# Designing a minibinder for the glycine cleavage system H protein

A lysine on an exposed loop carries the lipoyl cofactor of our target, the bacterial glycine cleavage system H protein. We start with a helical binder of 67 residues and compare each variant with the working design, the best one so far. All structures and binding effects here come from calculation, not experiment.

Target sequence: MNFPENLRYTKDHEWIRVEGDVAIIGITDFAQHELGDIVYVEVETIGQSLEAGSVFGTVEAVKTVSDLYLPLAGTITELNPNLNNNPELVNSDPYGEGWMVKMKLNNVADVDTLMDAAAYQSLVS

Starting binder: RFFFSSEYFSKEEVLSFFRYFMRQIPSKEDREEFREFYLERQDRASNKEVARDLEAFFEEIMERLKQ

Modelled complex:
């Protein structure tokens, strides 16, 4: 299982990559493995400002549907346009081309409250 | 356009077919119904039969949306 050290993680198996006050969010390699084949990603919250822990979308797999939880407070600005036609990117490249949303963070310092790779690895191992 | 002419039909081809239909169904409730159909059918029929059944059910869903 892959745990990139440049990311922060949540107990709900999302990852976040912070670039200034902008962040990119997806689900972890562990999560996509547990869900199986992803067939649809639905995000209807583009343009909305949400609190940390809010549901911002859903990921639909063959076997189940799971909510997506926002790691940090902010405004969702973009859904990955490639997921409309190629939701399997979430399975094949969860930390790269399988990213789900971009957002503007309300408070970048809040990233320090999230798990690093070692803490997350301990959680799912 | 929705059918394959191959006599052999792989599981990966059925999944791609399923994804193709899923992205065209606008309602979450209808997508859940379609997914449950696929999940129940995939172990009870050949891959070729599943693909035909998926196409038929997709057409039924889309016809309902016209009404």
């Amino acid at each position: 299982m892959n745990f990139p050290e440049n990311l922060r993680y949540t107990k709900d198996h999302e990852w976040i990559r912070v670039e200034g006050d902008v962040a990119i969010i997806g689900i972890t390699d562990f999560a996509q493995h547990e869900l199986g084949d992803i067939v649809y990603v639905e995000v209807e919250t583009i343009g909305q400002s949400l609190e940390a822990g809010s549901v911002f979308g859903t990921v639909e797999a063959v076997k189940t549907v799971s909510d997506l939880y926002l790691p940090l407070a902010g405004t969702i600005t973009e859904l990955n346009p490639n997921l409309n036609n190629n939701p399997e990117l979430v399975n094949s490249d969860p930390y790269g081309e399988g990213w789900m949303v971009k957002m503007k963070l309300n408070n970048v310092a809040d990233v320090d409250t999230l798990m690093d790779a070692a803490a997350y690895q301990s959680l799912v191992s | 356009r929705f059918f394959f002419s191959s006599e052999y039909f792989s599981k990966e081809e059925v999944l791609s077919f399923f994804r193709y239909f899923m992205r065209q169904i606008p309602s979450k409730e209808d997508r859940e119904e379609f997914r449950e159909f696929y999940l129940e059918r995939q172990d009870r029929a050949s891959n070729k039969e599943v693909a035909r059944d998926l196409e038929a059910f997709f057409e039924e869903i889309m016809e309902r949306l016209k009404q």

## The binder's first helix and the wider scaffold

Any binding penalty from p.Phe18Arg + p.Arg19Tyr?

Prediction: Yes, a large one, and no reliable pose emerges. In the starting binder, Phe18 rests against target Val39 and Val62, while Arg19 hydrogen-bonds to the backbone of target Ile38 and touches Val39 and Glu88. A charge beside the valines and the loss of arginine's hydrogen-bonding tip could both hurt.

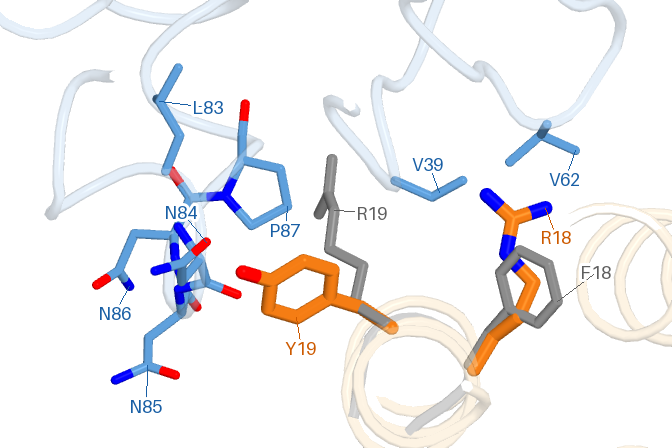
p.Phe18Arg + p.Arg19Tyr overlaid on the earlier pose near target Val39, Val62 and Pro87, with old side chains gray, new ones orange and target residues blue. Throughout, dashed lines are the polar contacts of just the one model drawn; the text goes by what most predictions agree on, which may be fewer bonds.

Does p.Asp53Gln disrupt the binder's association with the target?

Prediction: No, association is promoted. Position 53, in the third helix, has no lasting contact with the target as either residue, so contacts do not explain the gain. Removing a negative charge may suit this acidic target. The mutation enters the working design.

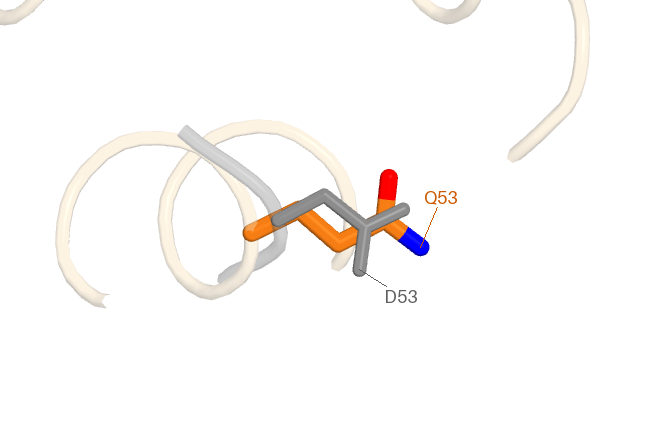
p.Asp53Gln, with no target residue close enough to draw.

## The faces of the first and second helices

Is p.Arg19Leu + p.Arg31Pro likely to make the binder stickier toward the target?

Prediction: No, likely far less sticky, with no dependable pose. Leucine cannot supply Arg19's side-chain hydrogen bond. In the second helix, binder Arg31 lies against target Tyr40 and forms salt bridges with Glu42 and Glu60. Proline removes that charge and may also bend the helix.

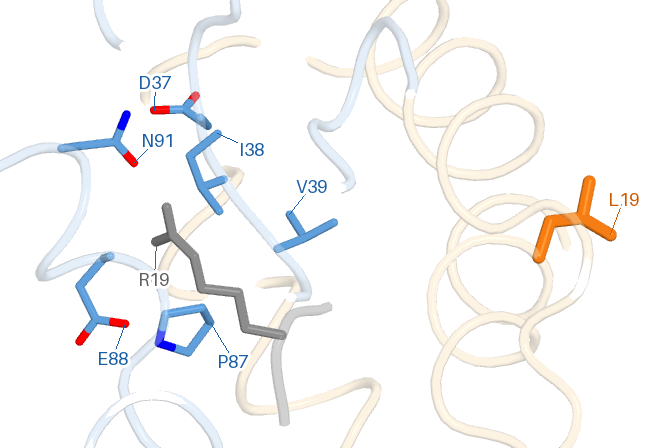
p.Arg19Leu overlaid on the earlier pose near target Ile38, Val39, Pro87 and Glu88.

Does p.Arg31Phe + p.Tyr38Phe impair binding to the target?

Prediction: Yes, severely, and the binder's placement becomes uncertain. Phenylalanine cannot pair with the glutamates as Arg31 does. Binder Tyr38, which leans on target Val62, loses only its hydroxyl. The lost charge seems the likelier cause, but this variant cannot separate the two.

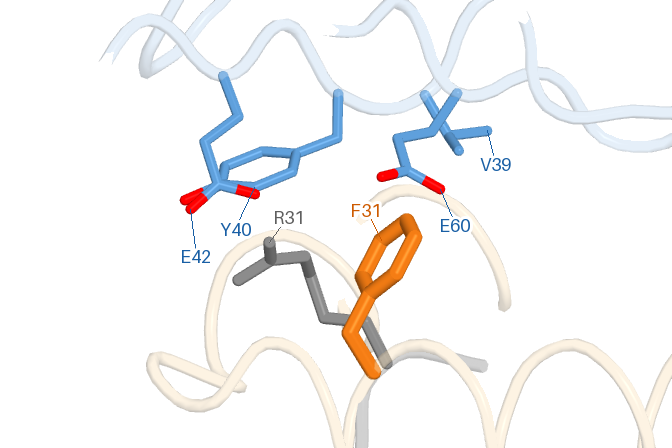
p.Arg31Phe beside target Tyr40, Glu42 and Glu60.

Any binding penalty from p.Phe18Tyr?

Prediction: Yes, a large one, leaving no trustworthy pose. Binder Phe18 packs against target Val39, and the mutation adds just a hydroxyl. Presumably this nonpolar spot lacks either the room or a hydrogen-bonding partner for it.

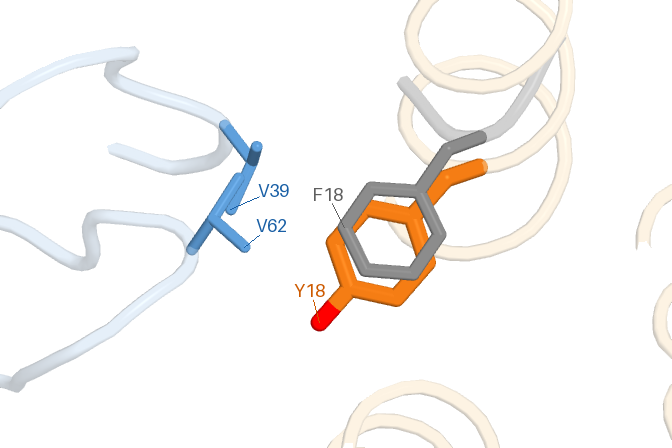
p.Phe18Tyr beside target Val39 and Val62.

Does p.Leu15Met disrupt the association?

Prediction: Yes, association is weakened. Leu15, in the first helix, sits against target Asp37. Methionine keeps that contact and reaches Val62, while binder Met22 now meets target Val39. These added contacts do not explain the decline, though methionine's greater flexibility may carry a cost.

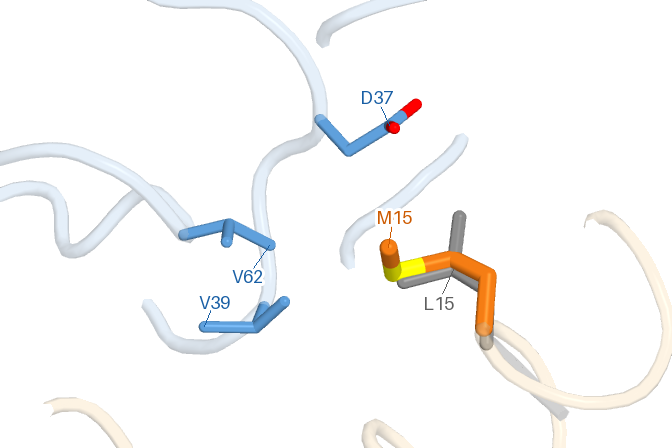
p.Leu15Met beside target Asp37, Val39 and Val62.

Is p.Arg31Met likely to make the binder stickier?

Prediction: No, likely much less sticky, and no convincing pose is found. Methionine offers a long side chain that could lie along target Tyr40, but no charge for Glu42 and Glu60. Packing alone appears insufficient here.

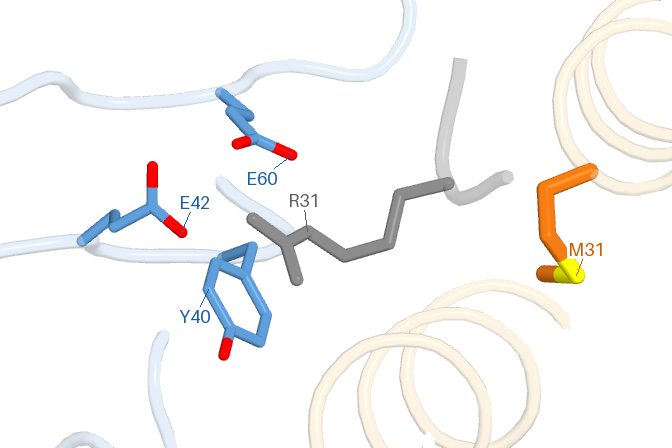
p.Arg31Met overlaid on the earlier pose near target Tyr40, Glu42 and Glu60.

Does p.Arg31Lys impair binding?

Prediction: Yes, greatly, and the pose is unreliable. Lysine keeps the positive charge, but it is shorter and ends in a compact amino group. Arginine's broad, flat guanidinium is probably what lets one residue span both target glutamates while resting on Tyr40.

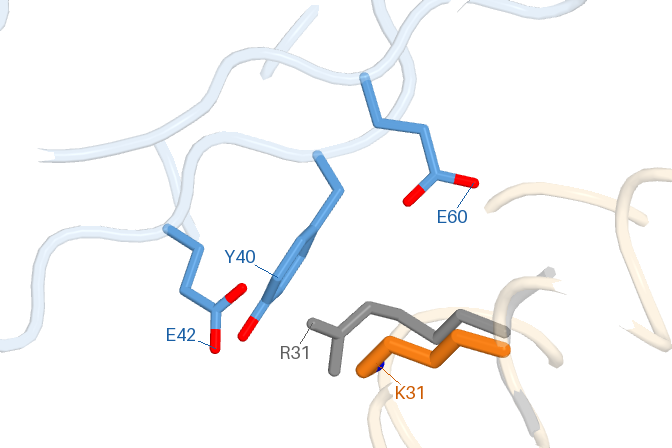
p.Arg31Lys beside target Tyr40, Glu42 and Glu60.

Any binding penalty from p.Arg19Phe?

Prediction: Yes, a heavy one, with no well-defined pose. Binder Arg19 runs past target Val39, Pro87 and Glu88 and hydrogen-bonds to the Ile38 backbone. A phenyl ring has neither the donor groups nor the charge, suggesting that bulk cannot replace arginine's polar tip.

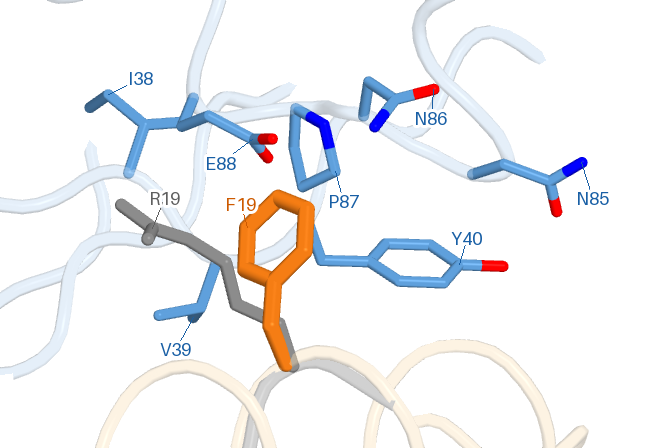
p.Arg19Phe overlaid on the earlier pose near target Ile38, Val39, Pro87 and Glu88.

## The rim of the interface and the lysine loop

Does p.Arg23Ala + p.Lys28Arg disrupt the association?

Prediction: No, association is strongly promoted. Arg23, in the first helix, touches target Asn85 and hydrogen-bonds to its backbone, whereas alanine sits against Asn84. In the second helix, Lys28 only grazes target Glu42, Thr58 and Glu60, whereas arginine settles on Thr58. A small residue may let the first helix seat better, or arginine may fit the strands better. Neither can be credited alone, and both are carried forward.

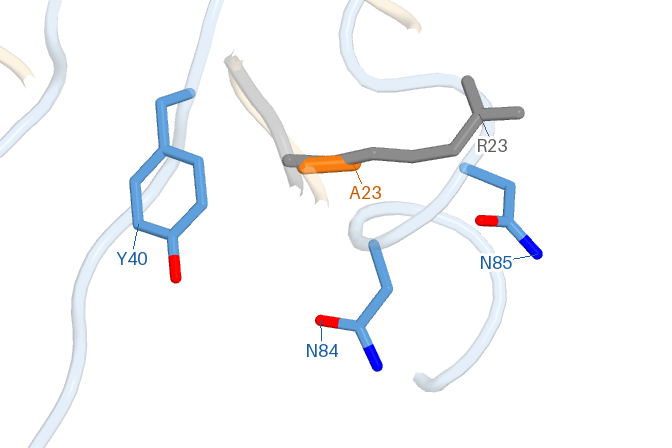
p.Arg23Ala beside target Tyr40, Asn84 and Asn85.

Is p.Arg28Tyr + p.Arg35Phe likely to make the binder stickier?

Prediction: No, likely far less sticky, without a credible pose. Binder Arg28 contacts target Thr58, and Arg35, further along the second helix, packs against target Val62 and hydrogen-bonds to its backbone. The rings remove that bond and two positive charges near an acidic surface, which plausibly accounts for the loss.

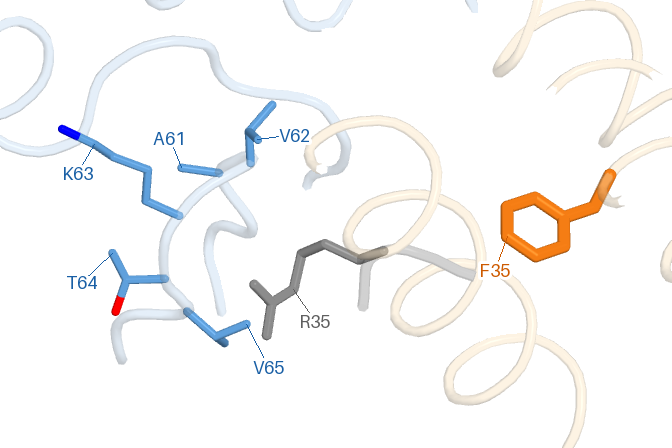
p.Arg35Phe overlaid on the earlier pose near target Ala61, Val62, Lys63 and Thr64.

Does p.Arg35Gln + p.Leu39Phe impair binding?

Prediction: Yes, binding is impaired. Binder Gln35 keeps arginine's contacts with target Val62 and adds backbone hydrogen bonds to Ala61 and Thr64. Binder Leu39, in the same helix, only brushes Val62, while phenylalanine presses on Val62 and Lys63, the lipoyl lysine. Lost charge or crowding of this loop may outweigh the extra contacts.

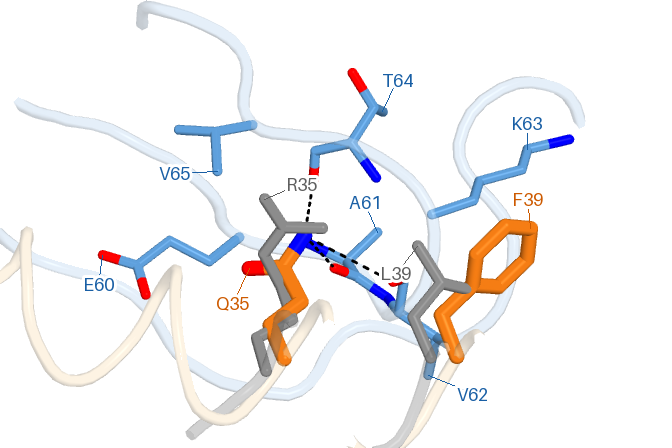
p.Arg35Gln + p.Leu39Phe beside target Glu60, Ala61, Val62, Lys63 and Thr64.

Any binding penalty from p.Phe4Leu + p.Leu39Ala?

Prediction: None; it's a bonus. Binder position 4, in a loop, has no persistent target contact before or after. Binder Ala39 touches target Lys63, replacing leucine's glancing contact with Val62. Meanwhile, binder Arg35 trades its backbone hydrogen bond for a salt bridge with target Glu60 and packing on Val39, and binder Arg31 now also packs on Glu60. The smaller residue may let the helix settle, although Leu4 could contribute. Both join the working design.

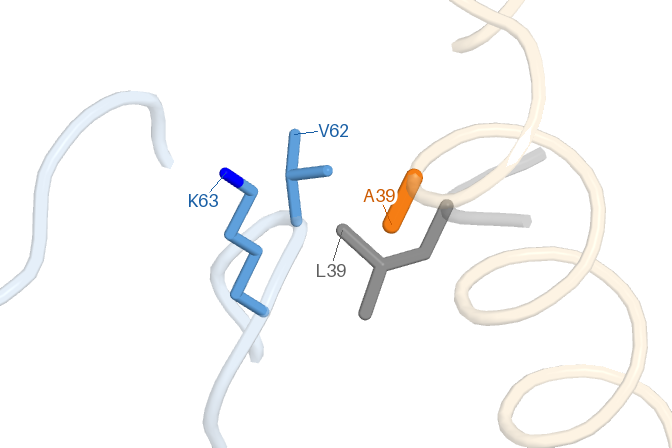
p.Leu39Ala beside target Val62 and Lys63.

## Around the target's strands

Does p.Ser16Gln + p.Phe18Leu disrupt the association?

Prediction: No, association is essentially unaffected. Binder Ser16, in the first helix, has no regular partner, while glutamine hydrogen-bonds to target Glu88. Leu18 preserves phenylalanine's contact with target Val39. Binder Arg19 gains a salt bridge with Glu88, and binder Met22 and Arg35 gain packing on Tyr40 and Glu60, respectively. Leucine seems acceptable, though these gains might mask a cost. The working design stays as it is.

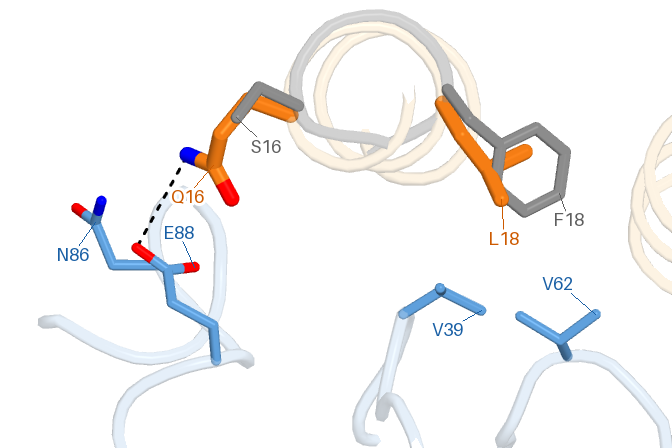
p.Ser16Gln + p.Phe18Leu beside target Val39, Val62 and Glu88.

Is p.Phe18Trp + p.Arg19Ile likely to make the binder stickier?

Prediction: No, likely much less sticky, and the pose is in doubt. Tryptophan may be too large for Phe18's place against target Val39. Isoleucine cannot make Arg19's hydrogen bond to target Ile38. Either could be enough.

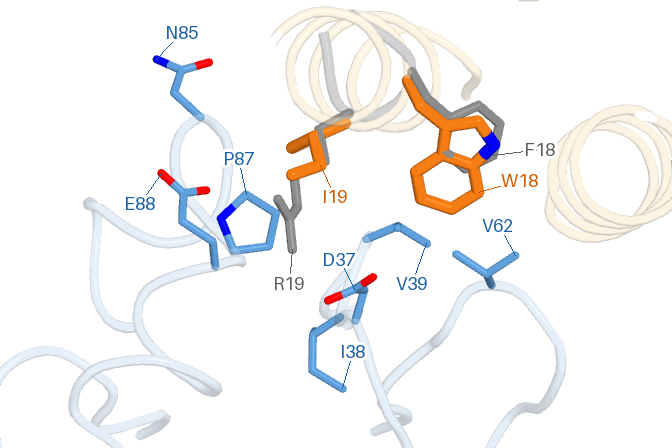
p.Phe18Trp + p.Arg19Ile overlaid on the earlier pose near target Ile38, Val39, Val62 and Glu88.

Does p.Phe18Tyr + p.Ala23Leu impair binding?

Prediction: Yes, severely, with no reliable placement. Binder Ala23 lightly touches target Tyr40 and Asn84, and leucine might crowd them. However, tyrosine in Phe18's place beside target Val39 was already very costly alone, so we learn little about Leu23.

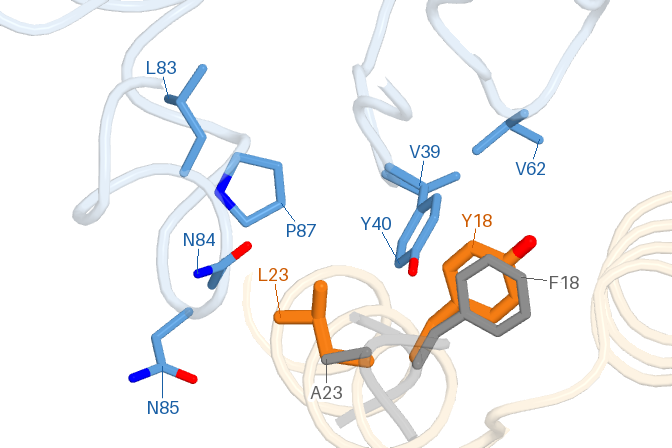
p.Phe18Tyr + p.Ala23Leu beside target Val39, Tyr40, Val62 and Asn84.

Any binding penalty from p.Arg28Lys + p.Glu32Ala?

Prediction: None to speak of, and no bonus either. Binder Arg28 by now forms a salt bridge with target Glu42, whereas lysine merely skims Glu42, Thr58 and Glu60. Position 32, also in the second helix, has no stable target contact either way. The bridge may be dispensable, or removing Glu32's negative charge may offset its loss. Neither mutation is kept.

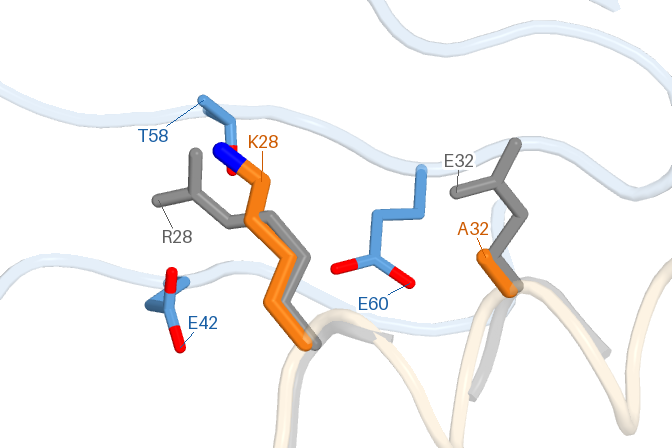
p.Arg28Lys + p.Glu32Ala beside target Glu42, Thr58 and Glu60.

Does p.Ala23Asn + p.Arg31Met disrupt the association?

Prediction: Yes, association is badly disrupted, and no clear pose remains. Asparagine puts a larger, polar group where binder Ala23 grazes target Tyr40 and Asn84. Methionine gives up Arg31's salt bridges with target Glu42 and Glu60, a loss that probably suffices, given its earlier effect alone.

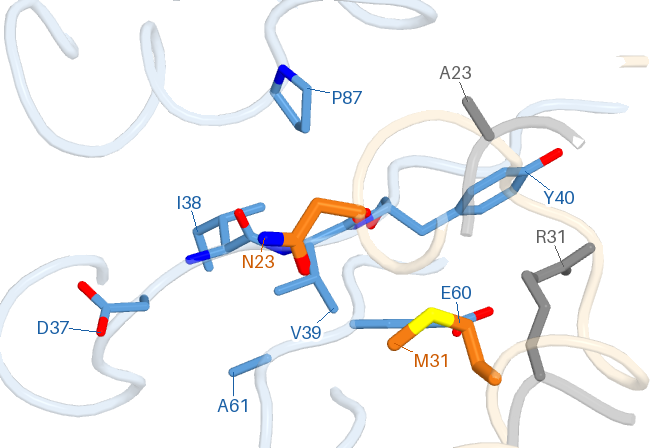
p.Ala23Asn + p.Arg31Met overlaid on the earlier pose near target Val39, Tyr40, Glu60 and Pro87.

## What this target wants from a binder

The best design carries p.Phe4Leu + p.Arg23Ala + p.Lys28Arg + p.Leu39Ala + p.Asp53Gln. Its modelled interface is confident, and it is predicted to bind far better than the starting binder.

Final binder: RFFLSSEYFSKEEVLSFFRYFMAQIPSREDREEFREFYAERQDRASNKEVARQLEAFFEEIMERLKQ

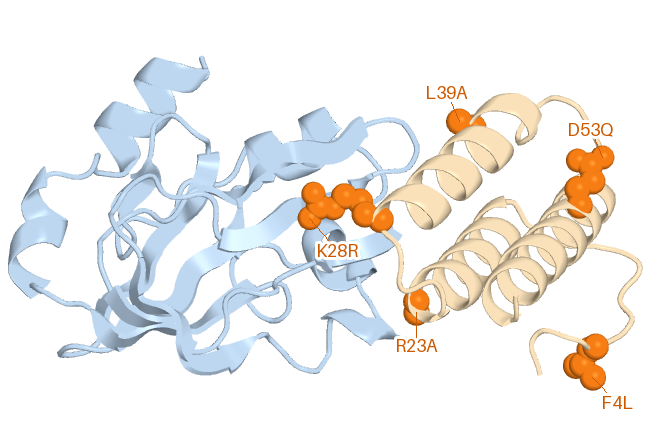
The final complex, with the target pale blue, the binder pale orange and side chains that differ from the start as orange spheres.

The predictions favor arginine at two anchors. Binder Arg31 bridges target Glu42 and Glu60 beside Tyr40, and even lysine is a poor substitute. Binder Arg19 hydrogen-bonds to the target Ile38 backbone, and every variant replacing it fares far worse. Binder Arg35 and Arg28 add salt bridges to the same glutamates, though their individual value is less certain.

For packing, the predictions favor a medium-sized nonpolar residue at binder position 18 against target Val39: phenylalanine, or possibly leucine. Binder Leu15 is preferred over methionine beside target Asp37, and binder Tyr38 covers target Val62. Alanine at binder positions 23 and 39 accompanies the gains, though neither is tested alone.

The predictions argue against removing either anchor arginine, placing tyrosine at position 18, or treating extra contacts as a sure sign of tighter binding.